# Shaping a nanobody against ThiS

A binder at this site has to cover greasy side chains while also satisfying the acidic groups and backbone hydrogen-bonding groups that lie among them. The surface, largely β-strands and their neighboring loops, belongs to the thiazole biosynthesis protein ThiS from Brevibacillus. Nothing here rests on measurement: every structure and every effect on binding is a prediction.

The target sequence: MIVQLNGKKVELAEEITTVRALLASYSLQEKIVVVERNGEIIDRSAYEQTPIADGDRIEIVHFVGGG

The starting nanobody: QVQLQESGGGLVQPGGSLRLSCAASGFTFSDKNMYWVRQAPEKGLEWVSTIKSDGITTYYKDSVKGRFTVSRDNAKNTLYLQMNSLKPEDAAQYYCATYSDEEEHEAYRGQGTQVTVSS

Folding the sequences together gives this model.
């Protein structure tokens, strides 16, 4: 599927169907991030339940800190 | 070159208030969504609030909703966080941050300002 990720089109592997899977594909699952999907911020508790669909606009902001 | 400088931190008692400021330069401030994040001594960095470039659309971490208000003044390139009803768990180093158009997913942030809440 194709999504807009941080303003650019990205083709995602077909097994990437949730926000958690998307974060894992970028090695961000244990990092401090803010995820926005289609203008709505996705809470960490909802990562496993939030689907990724073709044409979604997603922003992932990774905050580097703590070492 | 993006530069962010936080200020306004300090020592307050529980129930007190502080107003944080973030001075921004090196980018078109009015085009960027802005974020507040914080880092407590025993915790990692956590997201606190977002304000979109329109200056109207805001988001808050559930634990700060109703107590914190994020705002921005695009004419002064300044981001604000009004913190009311402060609790001990709010004590942290507070950072403002913004995301560039880069694919690396990394936010720029300043050096932070310390908020201490003690009885």
């Amino acid at each position: 599927m194709i999504v807009q990720l941080n303003g650019k089109k990205v083709e995602l592997a077909e097994e990437i169907t949730t926000v958690r899977a998307l974060l894992a594909s970028y090695s961000l699952q244990e990092k401090i991030v803010v995820v926005e999907r289609n203008g709505e911020i996705i809470d960490r508790s909802a990562y496993e339940q939030t689907p990724i669909a073709d044409g979604d606009r997603i922003e992932i902001v990774h905050f580097v800190g703590g070492g | 070159q993006v530069q962010l400088q936080e200020s306004g931190g300090g020592l307050v008692q529980p129930g007190g208030s502080l107003r944080l400021s973030c001075a921004a330069s090196g980018f078109t401030f009015s085009d960027k969504n802005m974020y507040w994040v914080r880092q407590a001594p025993e915790k990692g960095l956590e997201w606190v609030s977002t304000i979109k470039s329109d200056g109207i659309t805001t988001y808050y971490k559930d634990s700060v909703k109703g107590r914190f208000t994020v705002s921005r003044d695009n004419a002064k390139n300044t981001l604000y966080l009004q913190m009311n009803s402060l609790k001990p768990e709010d004590a942290a180093q507070y950072y403002c941050a913004t995301y560039s158009d880069e694919e690396e997913h990394e936010a720029y942030r300043g050096q932070g300002t310390q908020v201490t809440v003690s009885s």

Residues are numbered sequentially along each chain, not by an antibody scheme. In the starting model, the binder's Tyr35, Val37 and Ala97 gather around target Phe63, while its framework residues Leu45 and Trp47 cover target Ile32, Val34 and Ile41. The binder's CDR2 loop meets target Glu36, Gly39 and Ile41, and its CDR3 loop pairs with the backbone of target His62. Each mutant is made from, and compared with, the best design so far, called the incumbent.

## 1. Lys52 and Glu103

Does swapping the binder's lysine 52 to tyrosine and glutamate 103 to glutamine hurt or help? It hurts predicted binding, and the starting design stays.

Lys52 in CDR2 forms a salt bridge with target Glu36, whereas Glu103 in CDR3 has no lasting partner. Neutral tyrosine cannot replace that charge pairing, which is a plausible cause, but the mutant cannot be placed reliably enough to read its contacts.

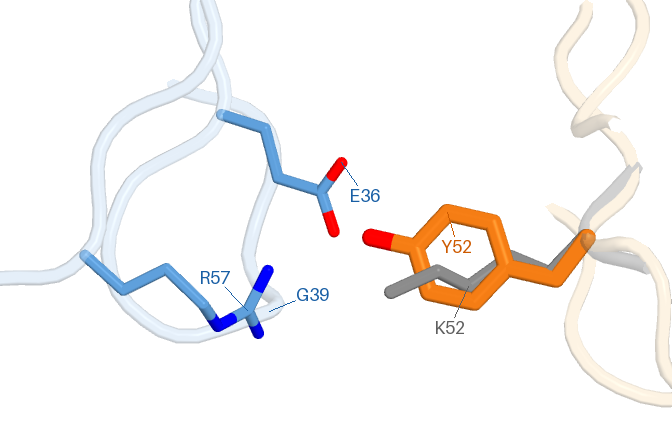
Lysine 52 to tyrosine, overlaid on the incumbent's pose, with the old side chain gray, the new one orange and target Glu36, Gly39 and Arg57 blue. Each close-up shows one of several predicted models, with close polar atoms joined by dashes; the text goes by what most predictions agree on, which may be fewer bonds.

## 2. Thr50 and Tyr99

Might swapping threonine 50 to methionine and tyrosine 99 to valine weaken binding? No; predicted binding is similar, and neither swap is kept.

Position 50 in CDR2 still rests against target Ile41, and position 99 in CDR3 against target Val61. These hydrophobic contacts appear to tolerate quite different shapes, although opposing effects could be cancelling.

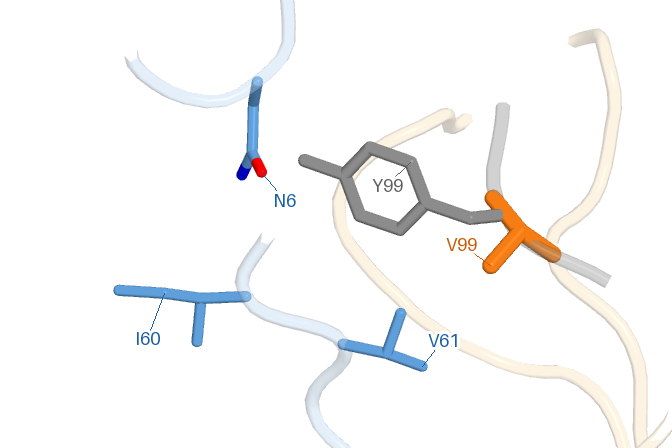
Tyrosine 99 to valine, beside target Asn6, Ile60 and Val61.

## 3. Tyr99 and His105

If the swaps were tyrosine 99 to arginine and histidine 105 to phenylalanine, would binding suffer? No, it is predicted to improve greatly, and this mutant becomes the incumbent.

In CDR3, His105 offers a backbone hydrogen bond to target His62. Phe105 keeps it and also nestles among target Leu5, Tyr26, Leu28 and Ile60, a hydrophobic pocket suited to a nonpolar ring. Arg99 retains the contact with target Val61 and reaches Asn6. Elsewhere, binder Glu104 gains a backbone hydrogen bond with target Asn6, and binder Tyr59 a hydrogen bond with target Glu36. Filling the pocket is an attractive explanation, but the swaps are not tested separately.

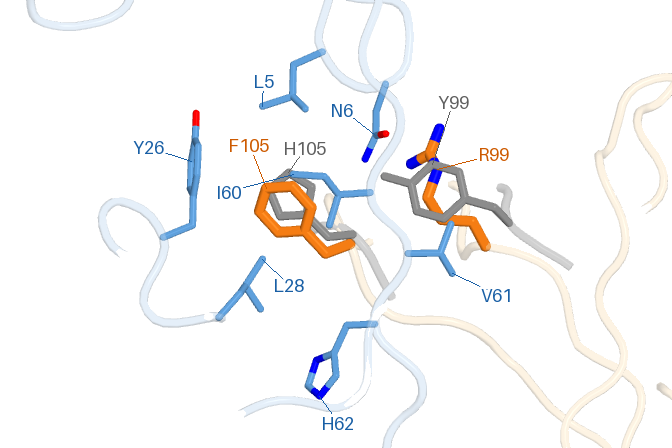
Histidine 105 to phenylalanine and tyrosine 99 to arginine, with target Leu5, Asn6, Tyr26, Leu28, Ile60 and Val61.

## 4. Glu104 and Phe105

After swapping glutamate 104 to serine and phenylalanine 105 to tryptophan, does the binder attach better? No, it is expected to attach less well, so the incumbent stands.

Trp105 keeps the pocket contacts and adds target Asn6, but Ser104 lacks the backbone bond to that asparagine, and binder Arg99 also lets go of it. Binder Asp62 now lies near the like-charged target Asp43. The bulkier ring may shift the fit, or serine may loosen the loop.

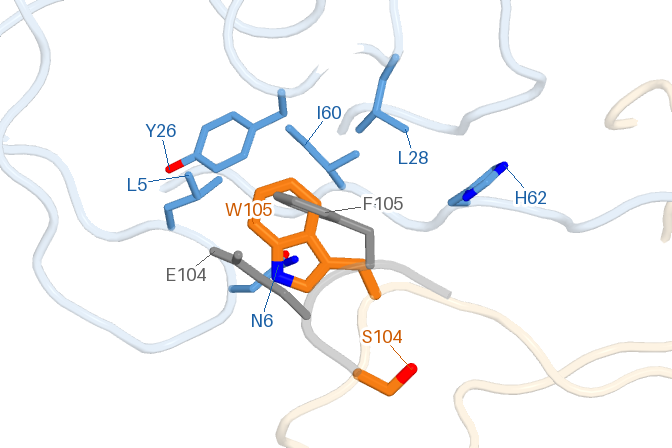
Phenylalanine 105 to tryptophan and glutamate 104 to serine, with target Leu5, Asn6, Tyr26, Leu28 and Ile60.

## 5. Tyr59 and Ala97

Does swapping tyrosine 59 to threonine and alanine 97 to isoleucine hurt? Yes, predicted binding weakens, and both swaps are dropped.

Tyr59 in CDR2 lies across target Glu36, Gly39 and Ile41, hydrogen bonding to the glutamate and to the glycine's backbone. The shorter threonine only grazes Gly39 and Ile41. Ile97 touches target Phe63 as alanine does, but binder Tyr35 loses its contact with that ring. Either loss could matter.

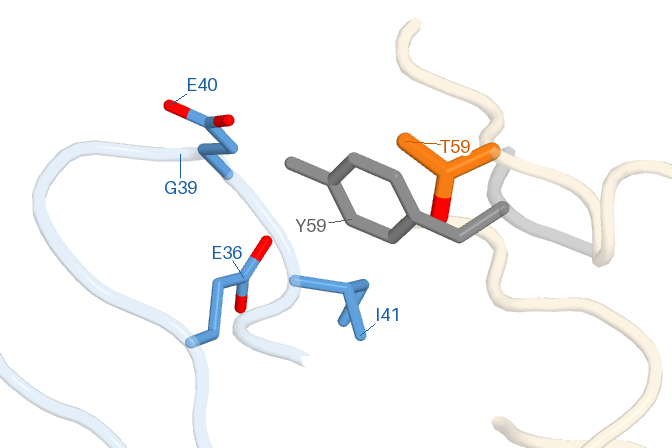
Tyrosine 59 to threonine, beside target Glu36, Gly39, Glu40 and Ile41.

## 6. Lys52

Does lysine 52 to asparagine, on its own, hurt or help? It is predicted to hurt, so lysine stays.

Short, neutral asparagine gives up the salt bridge to target Glu36 and finds no stable replacement, and binder Tyr59 no longer leans on that glutamate. Removing a positive charge near target Arg57 does not make up the difference, nor does a new salt bridge from binder Arg99 to target Glu59. This suggests that the pairing with Glu36 is valuable.

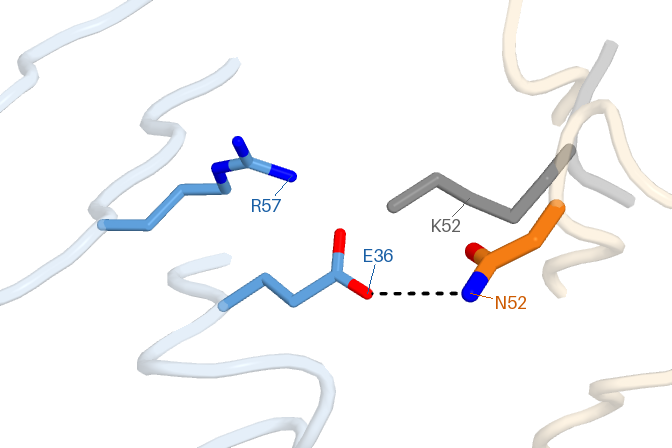
Lysine 52 to asparagine, near target Glu36 and Arg57.

## 7. Tyr35 and Lys52

Might a mutant with tyrosine 35 to isoleucine and lysine 52 to tyrosine bind more poorly? Yes, far poorer binding is expected, and the incumbent remains.

Tyr35 in CDR1 spans target Val34, Val61 and Phe63, while Lys52 pairs with target Glu36. The mutant has no trustworthy modelled position, so blaming the combined loss of a broad ring and a charge is only an inference.

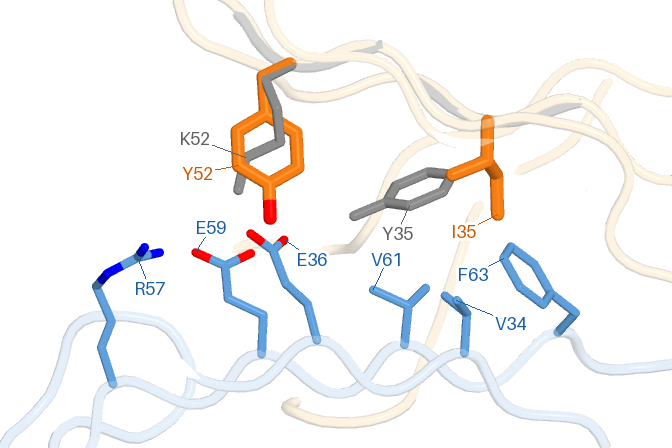
Tyrosine 35 to isoleucine and lysine 52 to tyrosine, overlaid on the incumbent's pose, with target Val34, Glu36, Val61 and Phe63.

## 8. Lys52 and Glu106

If the swaps were lysine 52 to threonine and glutamate 106 to glutamine, would binding suffer? Yes, it is predicted to suffer, and neither is carried forward.

Gln106 touches target Val64 just as glutamate does, but Thr52 loses the salt bridge to target Glu36. Binder Glu104 also loses its backbone bond with target Asn6, while binder Arg99 again pairs with target Glu59. The resemblance to mutant 6 points toward the missing lysine, without clearing the glutamine.

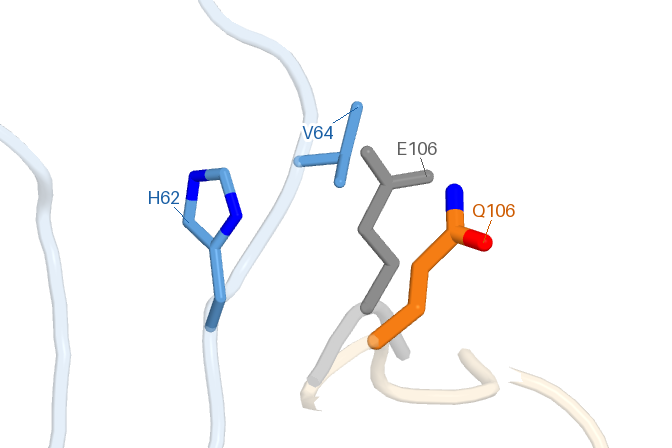
Glutamate 106 to glutamine, beside target His62 and Val64.

## 9. Glu103 and Glu106

After swapping glutamate 103 to serine and glutamate 106 to lysine, does the binder attach better? Yes, it is predicted to attach better, and both swaps enter the incumbent.

The contacts do not explain the gain: position 103 has no regular partner before or after, and position 106 stays against target Val64. Making CDR3 less negative may suit this acidic target, though no new salt bridge appears.

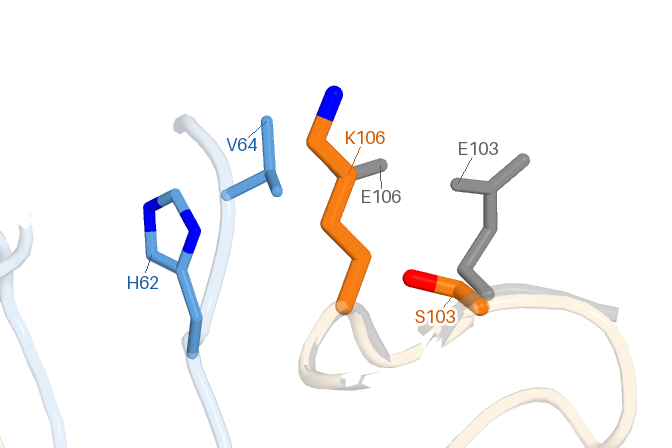
Glutamate 106 to lysine and glutamate 103 to serine, with target His62 and Val64.

## 10. Tyr35 and Phe105

Does swapping tyrosine 35 to threonine and phenylalanine 105 to asparagine hurt? Yes, predicted binding falls sharply, and the incumbent is unchanged.

Small polar side chains replace two rings, one covering target Val34, Val61 and Phe63, the other filling the pocket beside target Leu5 and Ile60. Much hydrophobic burial is probably lost, although the mutant's placement is too uncertain to show it.

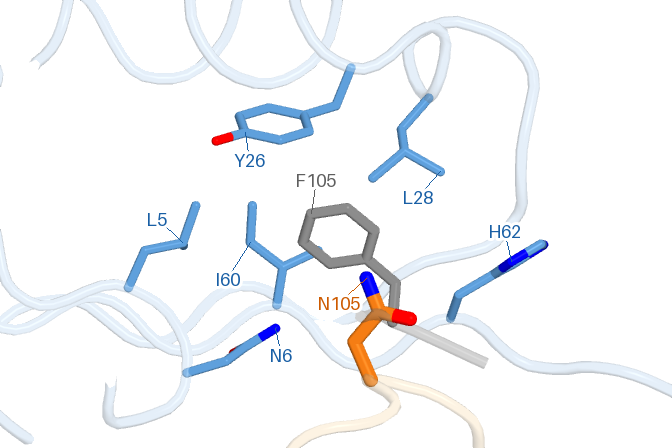
Phenylalanine 105 to asparagine, with target Leu5, Tyr26, Leu28 and Ile60.

## 11. Ala97

Does alanine 97 to tyrosine hurt or help? It helps predicted binding greatly, making this mutant the incumbent.

Alanine reaches only target Phe63. Tyrosine keeps that contact, extends to target Val64 and hydrogen bonds to its backbone. Binder Ala107 gains its own backbone bond to that valine, binder Tyr108 settles against it, and binder Leu45 meets target Ile32, although binder Arg99 eases away from target Asn6 and Val61. This single swap earns the credit, probably because a long ring with a polar tip offers both packing and a hydrogen bond. Isoleucine in mutant 5 has no such tip.

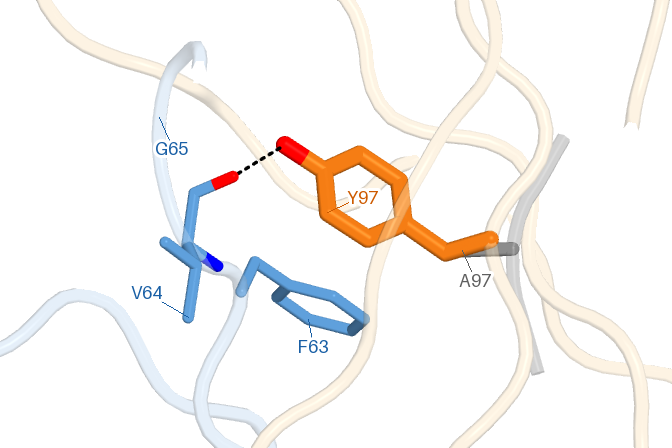
Alanine 97 to tyrosine, beside target Phe63, Val64 and Gly65.

## 12. Tyr59 and Tyr97

Might swapping tyrosine 59 to histidine and tyrosine 97 to arginine weaken binding? Yes, much weaker binding is expected, so both tyrosines stay.

His59 touches target Ile41 but loses the hydrogen bonds to Glu36 and Gly39. Arg97 touches target Phe63 but no longer holds Val64. Binder Lys52 also loses a salt bridge that it makes to target Glu59 in the incumbent. Neither replacement seems able to put a polar group where tyrosine does.

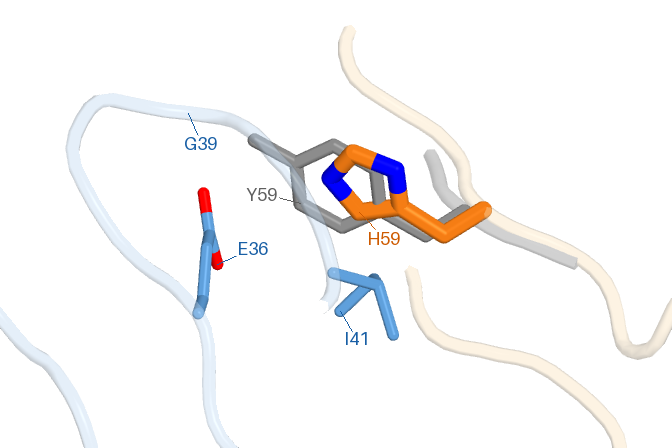
Tyrosine 59 to histidine, beside target Glu36, Gly39 and Ile41.

## 13. Asn33

If the only swap were asparagine 33 to arginine, would binding suffer? Yes, modelled binding suffers, and asparagine is retained.

Asn33 in CDR1 hydrogen bonds to target Glu59. Arginine forms salt bridges with both target Glu36 and Glu59, but binder Lys52 loses its bridge to the latter. The two positive side chains may compete for the same acids, so new salt bridges need not bring a net gain.

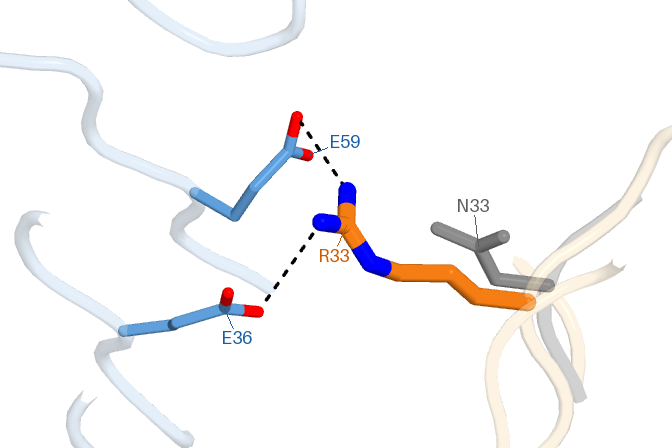
Asparagine 33 to arginine, with target Glu36 and Glu59.

## 14. Phe105 and Tyr108

After swapping phenylalanine 105 to tyrosine and tyrosine 108 to aspartate, does the binder attach better? No, it is predicted to attach far less well, and the incumbent holds.

Tyr105 keeps target Leu28 and the backbone bond to His62 but loses Leu5, Tyr26 and Ile60, perhaps because its hydroxyl is costly to bury. Asp108 gives up the ring's contact with target Val64. Both swaps add polarity at greasy spots, and their shares cannot be separated.

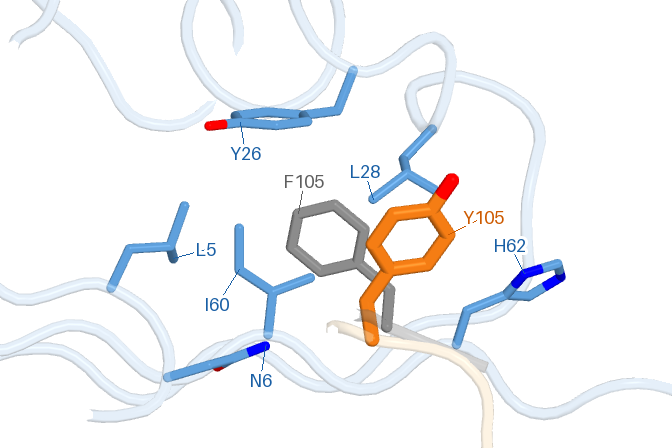
Phenylalanine 105 to tyrosine, with target Leu5, Tyr26, Leu28, Ile60 and His62.

## 15. Tyr35 and Arg99

Does swapping tyrosine 35 to isoleucine and arginine 99 to threonine hurt? Yes, it badly hurts predicted binding, and neither swap is kept.

In the incumbent, Arg99 merely brushes target Asn6, whereas Tyr35 covers target Val34, Val61 and Phe63. The lost ring is therefore the likelier cause, but there is no dependable model of this complex to confirm it.

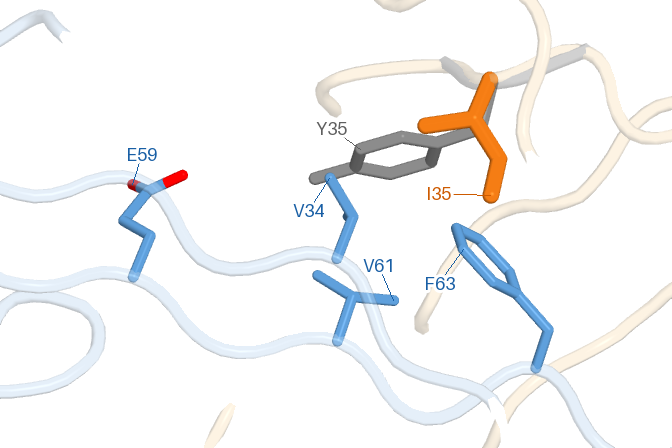
Tyrosine 35 to isoleucine, overlaid on the incumbent's pose, with target Val34, Glu59, Val61 and Phe63.

## 16. Tyr35 and Tyr108

Do tyrosine 35 to leucine and tyrosine 108 to leucine hurt or help? Together they are predicted to hurt severely, leaving the incumbent in place.

Leu35 keeps target Phe63 but misses Val34 and Val61, and Leu108 loses hold of target Val64. Hydrogen bonds from binder Tyr59 to target Gly39 and from binder Ala107 to target Val64 also disappear. Hydrophobicity alone seems insufficient without the reach and flat face of a ring.

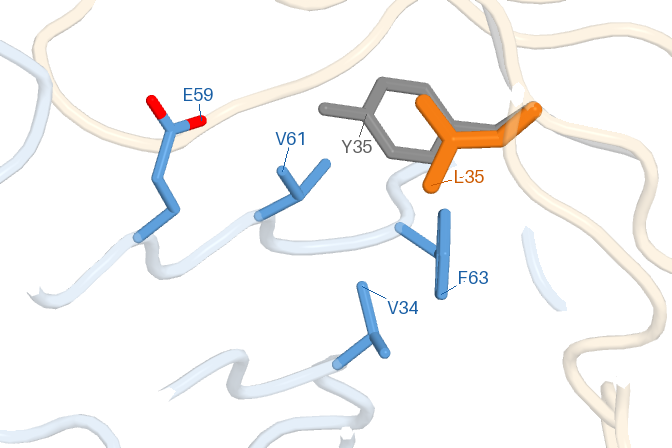
Tyrosine 35 to leucine, with target Val34, Glu59, Val61 and Phe63.

## 17. Tyr97 and Phe105

Might a mutant with tyrosine 97 to alanine and phenylalanine 105 to histidine bind more poorly? Yes, far poorer binding is expected, and both swaps are discarded.

Each restores a starting residue. Ala97 keeps target Phe63 but loses Val64, reversing mutant 11. The more polar His105 touches target Leu28, Ile60 and His62 but not Leu5 or Tyr26. Its backbone bond survives, suggesting that the loss lies with the side chains.

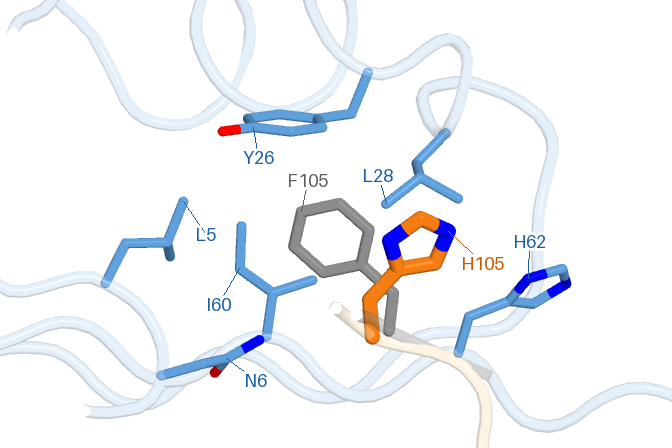
Phenylalanine 105 to histidine, with target Leu5, Tyr26, Leu28, Ile60 and His62.

## What ThiS wants from a binder

The best design is mutant 11, predicted to bind far better than the start. It carries alanine 97 to tyrosine, tyrosine 99 to arginine, glutamate 103 to serine, histidine 105 to phenylalanine and glutamate 106 to lysine.

Its sequence: QVQLQESGGGLVQPGGSLRLSCAASGFTFSDKNMYWVRQAPEKGLEWVSTIKSDGITTYYKDSVKGRFTVSRDNAKNTLYLQMNSLKPEDAAQYYCYTRSDESEFKAYRGQGTQVTVSS

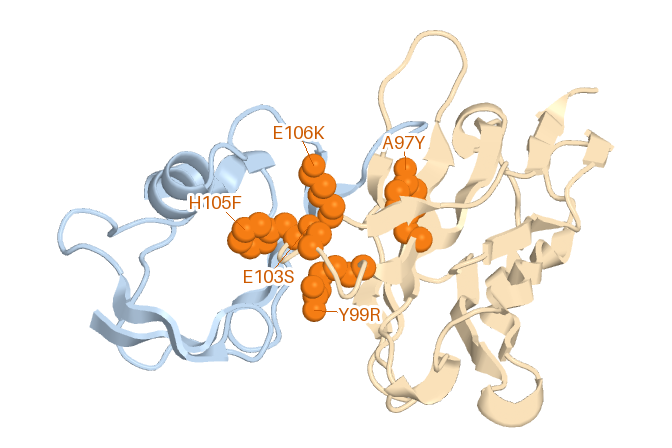
The whole final complex, with the target pale blue, the binder pale orange and side chains that differ from the start as orange spheres.

The predictions favor aromatic side chains around a CDR3 backbone that pairs with target His62 and Val64. The clearest case is binder Tyr97, which covers target Phe63 and bonds to the Val64 backbone. Paired swaps also support the binder's Phe105 in the hydrophobic pocket, Tyr35 across target Val34, Val61 and Phe63, and Tyr108 against target Val64.

At the acidic patch of target Glu36 and Glu59, they favor a positive Lys52 on the binder, flanked by the neutral hydrogen-bonding Asn33 and Tyr59. A less acidic CDR3 also seems useful, while binder positions 50 and 99 appear more forgiving.

They argue against shrinking the interface rings, adding polarity or bulk at binder position 105, neutralizing position 52, or crowding its lysine with an arginine at position 33.